Engineer: The target is a bacterial peptidase S24/S26A/S26B/S26C domain-containing protein.

Target sequence: MSEDCSYNELYPLQVLDDSMEPEFPEKCVIVIEPSEVCATGAFVVAEAQGERWFRQYISEGESAKRLVALKSGYPDIPLKDGEFKIIGVIVQRNVGRKVKHYHPYIPNGIPPKPVGLA

Starting minibinder sequence: SLSDLEVEVAPRDPNTIVVAPVSETGTKLGVLMPRNILDLSEDEKFIYYRKFFLILGYDVTKDSYGGLSKREYERIVRLIERAIREFLRREAQ

The two are predicted to dock like this:
């Protein structure tokens, strides 16, 4: 299938803290696609509160946006429109030789159901 | 602030180092670079260095410094390379 058609540049980076464990263990490699958009549930690198964050983006209802860590003990980062920026979305995680792919443009990474909605 | 930027380098495996900005409050991310990075061409180095700038928040391309001045871009590259040289020198002892 088309292997390199999606985007020109992908950015492998190493995670150096434990905030996204267990899904993204410290020292794992994440592969980031630059993007300013994503669906709810996507794992992202975002700028908020003057800092860079690797977190899960949650958008529920019309104004309930936040960045959440997967590990307990890290506070949620509330997001207000105009005060944050998505820098990139995670499309792949490598733990040693094990690879997992993500779908950051699909809500919660789950493909739409094949139903006939207008 | 960029004026306070420090760079850390750590080993990952025999052929790879991890190069990261020092951060106290944000998520800690690092760029995987080959150990021979300083011997690579400028174009090859740029592939790795632009990832470092992305962590800092700057989308650097061949046509743009991503909002940095040329002077600030060059200063950060020098910080990266100095940190790598110091790491490799210490490792060789």
């Amino acid at each position: 299938m088309s292997e390199d058609c999606s985007y020109n540049e992908l950015y492998p980076l190493q995670v150096l803290d434990d905030s996204m464990e267990p899904e993204f263990p410290e020292k794992c490699v994440i592969v980031i696609e630059p993007s300013e958009v994503c669906a709810t549930g996507a794992f992202v690198v975002a700028e908020a509160q003057g800092e860079r964050w690797f977190r899960q983006y949650i958008s529920e209802g019309e104004s309930a946006k936040r960045l959440v860590a997967l590990k307990s003990g890290y506070p949620d980062i509330p997001l207000k429109d105009g005060e944050f920026k998505i820098i990139g979305v995670i499309v792949q995680r490598n733990v040693g030789r094990k690879v997992k792919h993500y779908h950051p443009y699909i809500p919660n990474g789950i493909p739409p159901k094949p139903v006939g909605l207008a | 602030s960029l004026s306070d930027l420090e760079v850390e380098v750590a080993p990952r495996d025999p052929n790879t180092i991890v190069v990261a900005p020092v951060s106290e409050t944000g998520t800690k991310l690092g760029v995987l670079m080959p150990r021979n990075i300083l011997d690579l061409s400028e174009d090859e180095k740029f592939i790795y260095y632009r990832k470092f700038f992305l962590i800092l928040g700057y989308d650097v391309t061949k046509d743009s410094y991503g909002g940095l001045s040329k002077r600030e871009y060059e200063r950060i590259v020098r910080l990266i390379e100095r940190a790598i040289r110091e790491f490799l020198r210490r490792e060789a002892q």

Analyst: All structures and binding outcomes here are computational predictions, and none has been measured.

Engineer: What does R12W/K28L/L29R do to the starting binder?

Analyst: It is computed to be strongly unfavorable. In the parent, Arg12 hydrogen-bonds to the backbone of target Lys27, loop residue Lys28 pairs backbones with target Leu16, and strand residue Leu29 rests on target Val15 and Phe54. The mutant cannot be placed reliably. A charge in that hydrophobic patch is a plausible cause, but three residues change together.

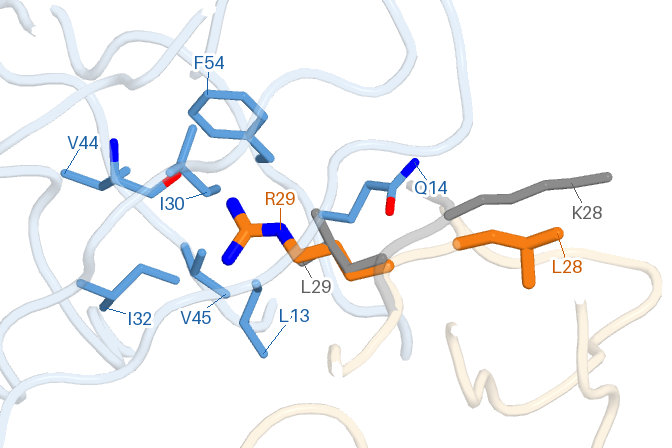
K28L/L29R laid onto the parent's pose near target Leu13, Val45 and Phe54, with old side chains gray, new ones orange and target residues blue. In every panel, a dashed line is a polar contact in that particular model; only those that persist from model to model count as bonds in the text.

Engineer: How about T25Y/K28M/G30I?

Analyst: This mutant is expected to reduce affinity greatly, and its binding mode is uncertain. The parent's Thr25 hydrogen-bonds to target Glu51, while its Gly30 pairs backbones with target Gln14. Branched isoleucine may crowd those paired strands, although its effect isn't isolated.

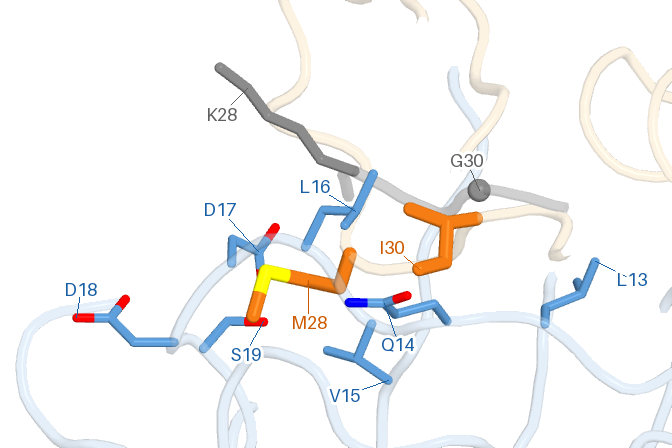
K28M/G30I laid onto the parent's pose beside target Gln14, Leu16 and Asp17.

Engineer: And K51W, in the binder's first helix?

Analyst: It is computed to be favorable and becomes the parent. Tryptophan lies against target Tyr11 and Pro12, as lysine does, and may suit those rings better than a chain ending in a compact charge. The gain comes despite binder Arg12 losing its hydrogen bond.

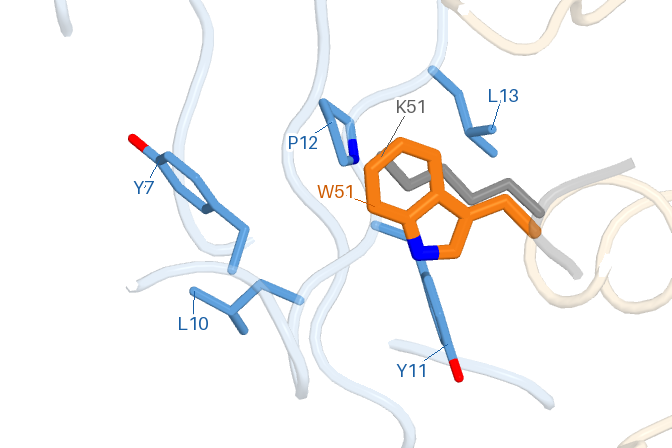
K51W beside target Tyr11 and Pro12.

Engineer: What happens with T25S/W51R on that parent?

Analyst: Predicted affinity is about the same, so the parent stays. Serine retains a hydroxyl and the hydrogen bond to target Glu51, and arginine still covers target Tyr11 and Pro12. Its flat guanidinium group may stand in for the tryptophan ring.

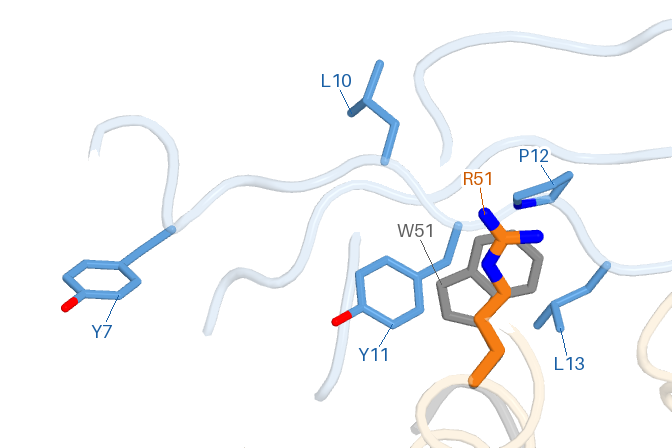
W51R beside target Tyr11 and Pro12.

Engineer: What about T25K/K28R/I55F?

Analyst: The combination is expected to enhance affinity and is carried forward. In the helix, Phe55 keeps isoleucine's contact with target Leu13 and also lies against Val45 and Arg52. Binder Arg28 adds a hydrogen bond to the target's Leu16 backbone and packing against Asp17. Binder Lys25 stays against target Glu51 without threonine's hydrogen bond. Some contacts elsewhere disappear, and the credit can't be assigned to one mutation.

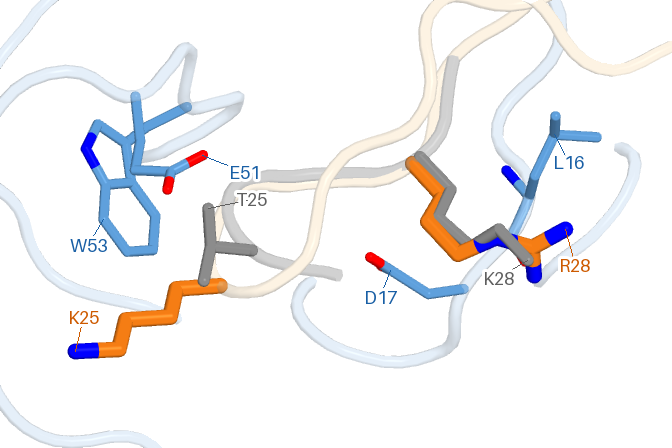
T25K/K28R with target Leu16, Asp17, Glu51 and Trp53.

Engineer: How does L29R/F55V/L56M fare?

Analyst: It is computed to be highly unfavorable, with no dependable model of the complex. The parent's Leu29 and Phe55 together cover target Leu13, Val15, Val45 and Phe54, and its Leu56 touches target Arg52. Adding charge while removing hydrophobic bulk probably disrupts this cluster.

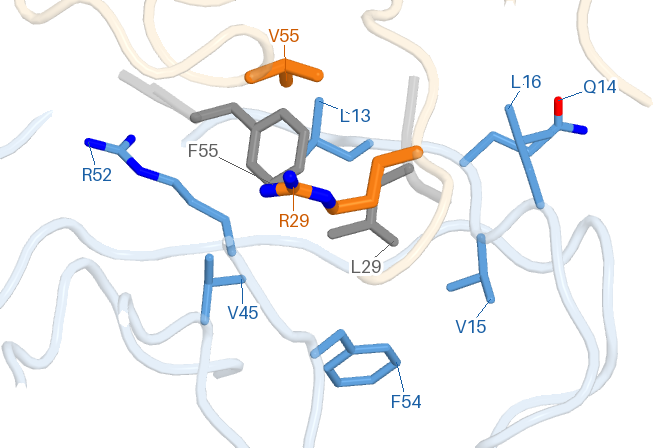
L29R/F55V among target Leu13, Val15, Val45 and Phe54.

Engineer: And A20P/T27S?

Analyst: That pair is expected to reduce affinity sharply. In the binder's loop, Ser27 keeps threonine's contacts with target Arg52 through Arg55, and Pro20 gains contact with target Leu16. However, binder Arg50 loses its salt bridge to target Glu9, and binder Arg28 its added hydrogen bond. Proline may strain its strand, or threonine's methyl group may help shape the loop.

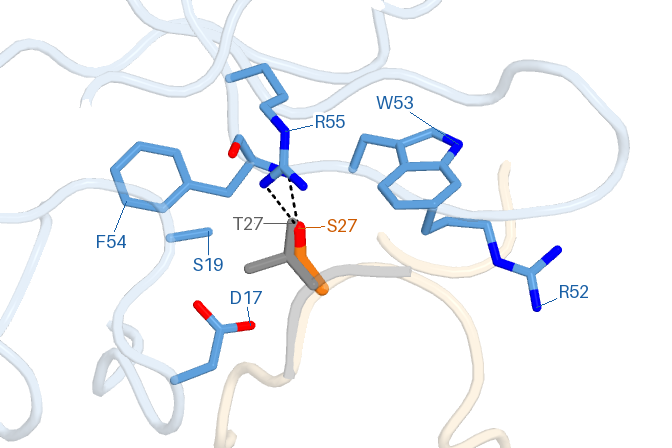
T27S beside target Arg52, Trp53, Phe54 and Arg55.

Engineer: What does L29Y do alone?

Analyst: It is computed to be very unfavorable. Leucine reaches target Leu13, Val15 and Phe54, whereas tyrosine keeps only Leu13. Binder Phe55 also loses contact with target Arg52. I infer that the site fits an aliphatic side chain better than a long, rigid ring with a polar tip.

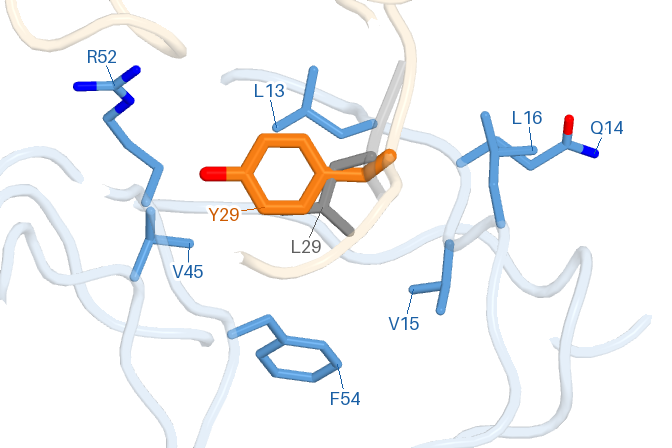
L29Y among target Leu13, Val15 and Phe54.

Engineer: How about P21W, in the binder's second strand?

Analyst: The computed effect is neutral, and the parent is retained. Proline only grazes target Arg52, and tryptophan finds no lasting partner, so its extra surface appears to go unused.

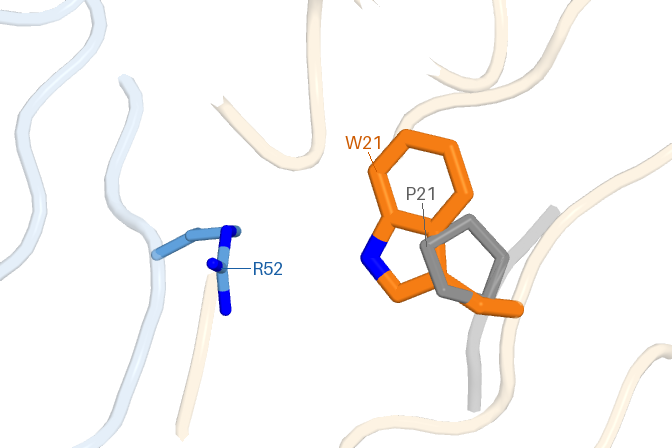
P21W near target Arg52.

Engineer: And P21Y at the same position?

Analyst: Tyrosine is expected to reduce affinity. It too lacks a consistent target contact. With either aromatic residue, binder Leu56 gains a backbone hydrogen bond to target Arg52 and binder Arg28 loses one to target Leu16, so the contacts don't explain the difference.

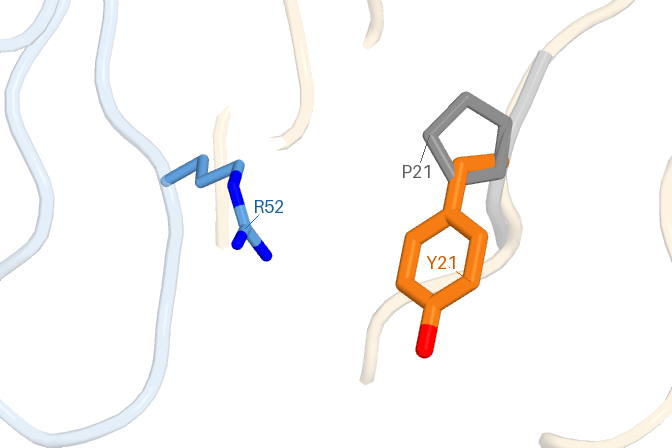
P21Y near target Arg52.

Engineer: What comes of the charge reversal E24K?

Analyst: Expected affinity is essentially unchanged, and the mutation isn't kept. The loop glutamate has no stable target contact, and lysine merely brushes target Glu51. Opposite charges probably contribute little when they meet so loosely.

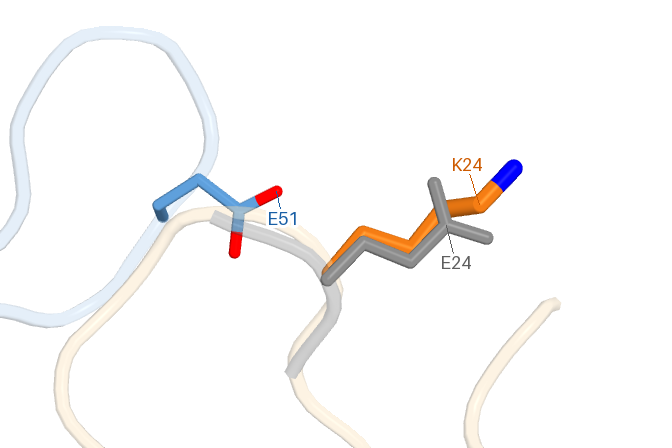
E24K near target Glu51.

Engineer: How does D4N/A20I fare?

Analyst: It is computed to be favorable, making it the new parent. On the binder's second strand, Ile20 settles against target Leu16, which alanine hardly reaches, while binder Val18 gives up that contact. Binder Leu54 also gains contact with target Pro34. Position 4 has no steady contact either way, so isoleucine's larger hydrophobic surface is the likelier cause, though it isn't tested alone.

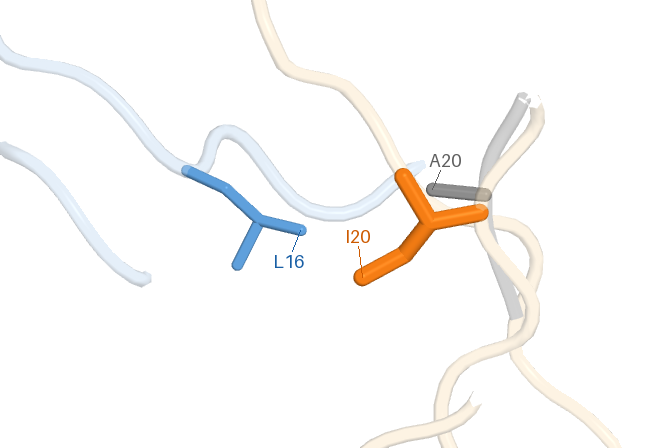
A20I beside target Leu16.

Engineer: What about I20P/T27S from there?

Analyst: This mutant is expected to reduce affinity. Proline loses most of isoleucine's contact with target Leu16, and the binder shifts, giving up contacts with target Val29 and Pro34 while gaining others. Binder Ser27 again preserves threonine's interactions. That points toward proline, but these two substitutions have only appeared together.

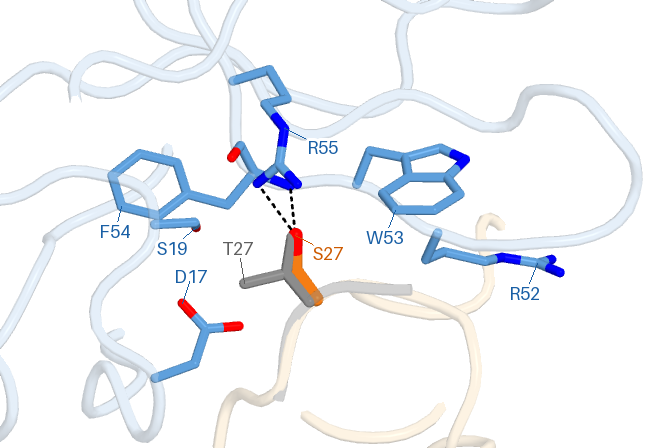
T27S with target Arg52, Trp53, Phe54 and Arg55.

Engineer: And G30A/D63L?

Analyst: The pair is computed to be strongly unfavorable. Binder Ala30 keeps the backbone bond to target Gln14 and now touches Leu16, but binder Arg28 loses its hold on target Asp17, and the salt bridge to target Glu9 breaks. Loop position 63 makes no lasting contact before or after, so I suspect even a methyl group at position 30 disturbs the fit.

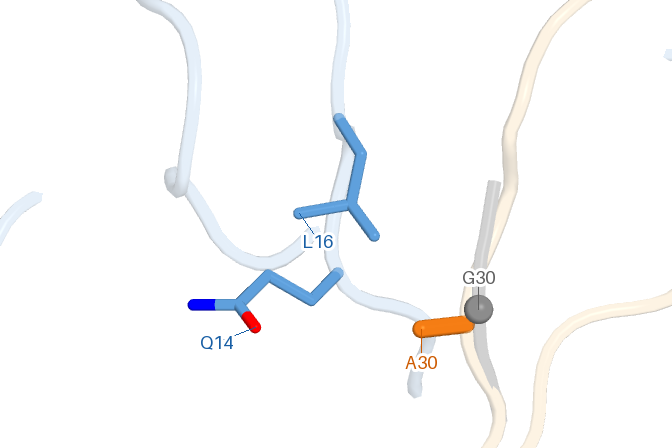
G30A beside target Gln14 and Leu16.

Engineer: What does F55V do by itself?

Analyst: It is expected to reduce affinity. Valine still touches target Leu13 but no longer reaches Val45 or Arg52. This single mutation supports a contribution from binder Phe55, probably because its ring spans a patch that smaller branched side chains only partly cover.

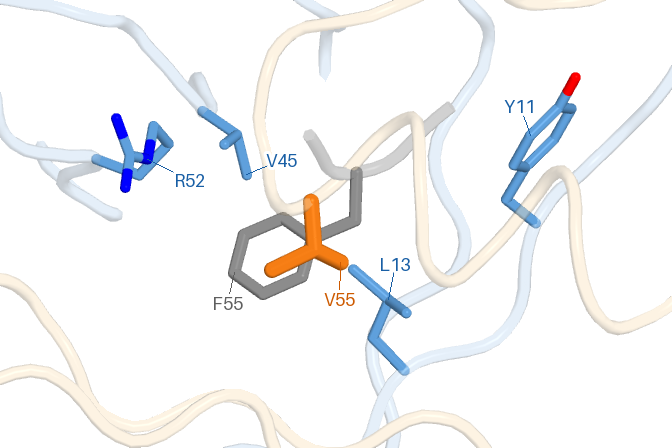
F55V among target Leu13, Val45 and Arg52.

Engineer: How about W51M?

Analyst: Predicted affinity barely moves, and the parent keeps tryptophan. Methionine stays against target Tyr11 while losing Pro12. Covering the tyrosine may therefore be the main job here, and an aromatic ring appears optional.

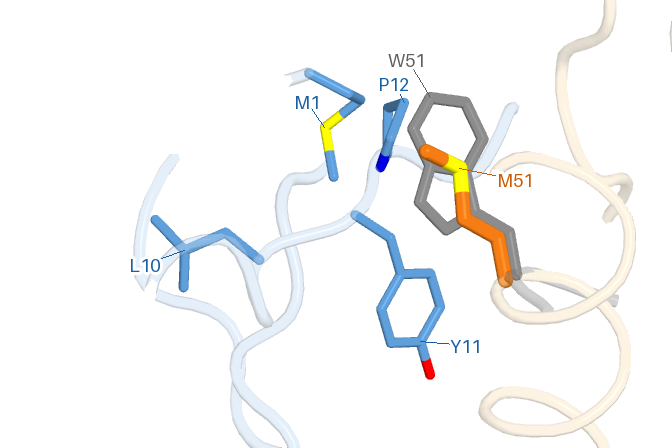
W51M beside target Tyr11 and Pro12.

Engineer: What happens with V18S/E24R/G30L?

Analyst: It is expected to reduce affinity greatly. Binder Ser18 loses valine's contact with target Gln14. Binder Arg24 removes a like charge near target Glu51 but scarcely touches it. Binder Leu30 keeps its backbone bond and presses against target Gln14 and Leu16, while binder Ile20 and Arg28 lose target Leu16 and Asp17, respectively. As with alanine, a side chain at position 30 may displace its neighbors.

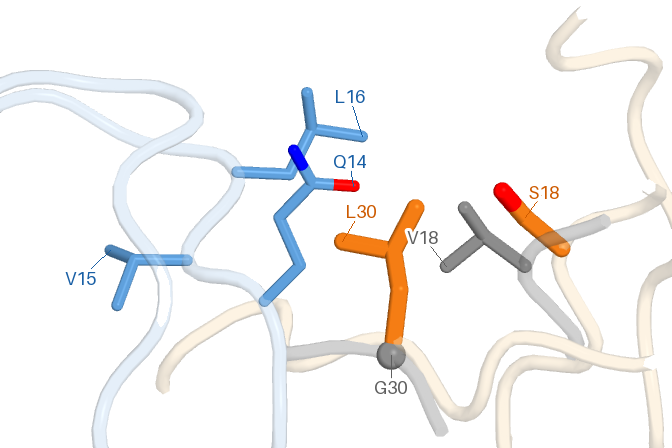
V18S/G30L beside target Gln14, Val15 and Leu16.

Engineer: And S23A/G30N?

Analyst: That mutant is computed to be highly unfavorable, and no trustworthy placement emerges. The parent's loop residue Ser23 only skims target Glu51, whereas its Gly30 pairs with target Gln14. Crowding by asparagine is the likelier explanation, although every replacement of this glycine has come with other mutations.

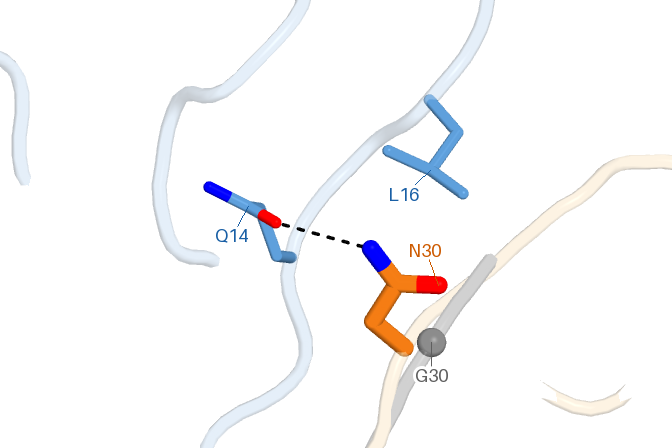
G30N near target Gln14 and Leu16.

Engineer: How does L32F/W51M/G57T fare?

Analyst: It is computed to be unfavorable. On the binder's strand, Phe32 adds target Pro12 and Leu13 to leucine's contacts with Gln14 and Val29. Loop residue Thr57 leans on target Ile87, which glycine hardly meets, and binder Met51 again keeps only target Tyr11. Since W51M alone is neutral, the other mutations or their combination probably carry the cost, but the added contacts don't reveal why.

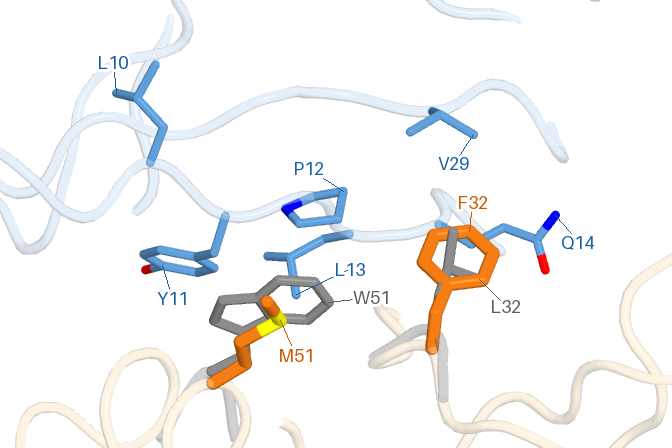
L32F/W51M with target Tyr11, Pro12, Leu13, Gln14 and Val29.

Engineer: Which design ranks highest overall?

Analyst: The one carrying D4N/A20I/T25K/K28R/K51W/I55F. Together these mutations are expected to enhance affinity greatly over the start, and the interface is modelled with confidence.

Its sequence: SLSNLEVEVAPRDPNTIVVIPVSEKGTRLGVLMPRNILDLSEDEKFIYYRWFFLFLGYDVTKDSYGGLSKREYERIVRLIERAIREFLRREAQ

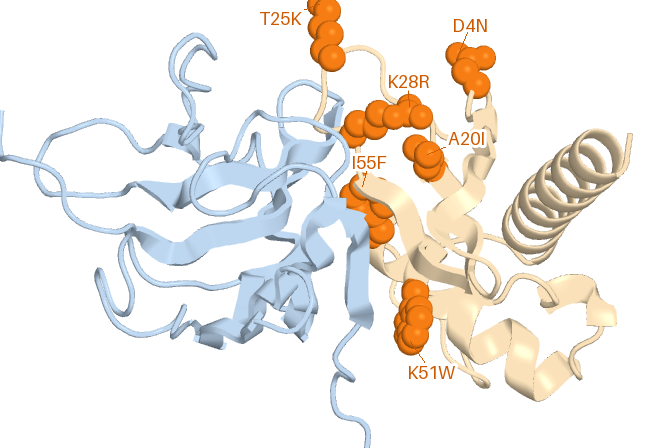
The whole final complex, with the target pale blue, the binder pale orange and side chains that differ from the start as orange spheres.

Engineer: What does this target want from a binder?

Analyst: The predictions favor backbone pairing flanked by well-fitted hydrophobic side chains. Binder Thr27, Arg28 and Gly30 pair with the backbones of target Arg52, Leu16 and Gln14, respectively, and the threonine also hydrogen-bonds to target Phe54 and Arg55. Beside them, the models prefer leucine at binder position 29 against target Val15 and Phe54, and phenylalanine at 55 across target Leu13, Val45 and Arg52.

At binder position 51, tryptophan is favored over lysine against target Tyr11, with methionine and apparently arginine doing about as well. Binder Arg50 supplies a salt bridge to target Glu9. Binder Ile20, Lys25 and Arg28 belong to favorable combinations, though their separate contributions are unresolved.

The predictions argue against tyrosine at binder position 29 and valine at 55. On the evidence of combined mutations, they also disfavor arginine at 29, replacing Gly30, and proline at 20 together with serine at 27. Aromatic bulk at 21 and a positive charge at 24 bring no predicted benefit.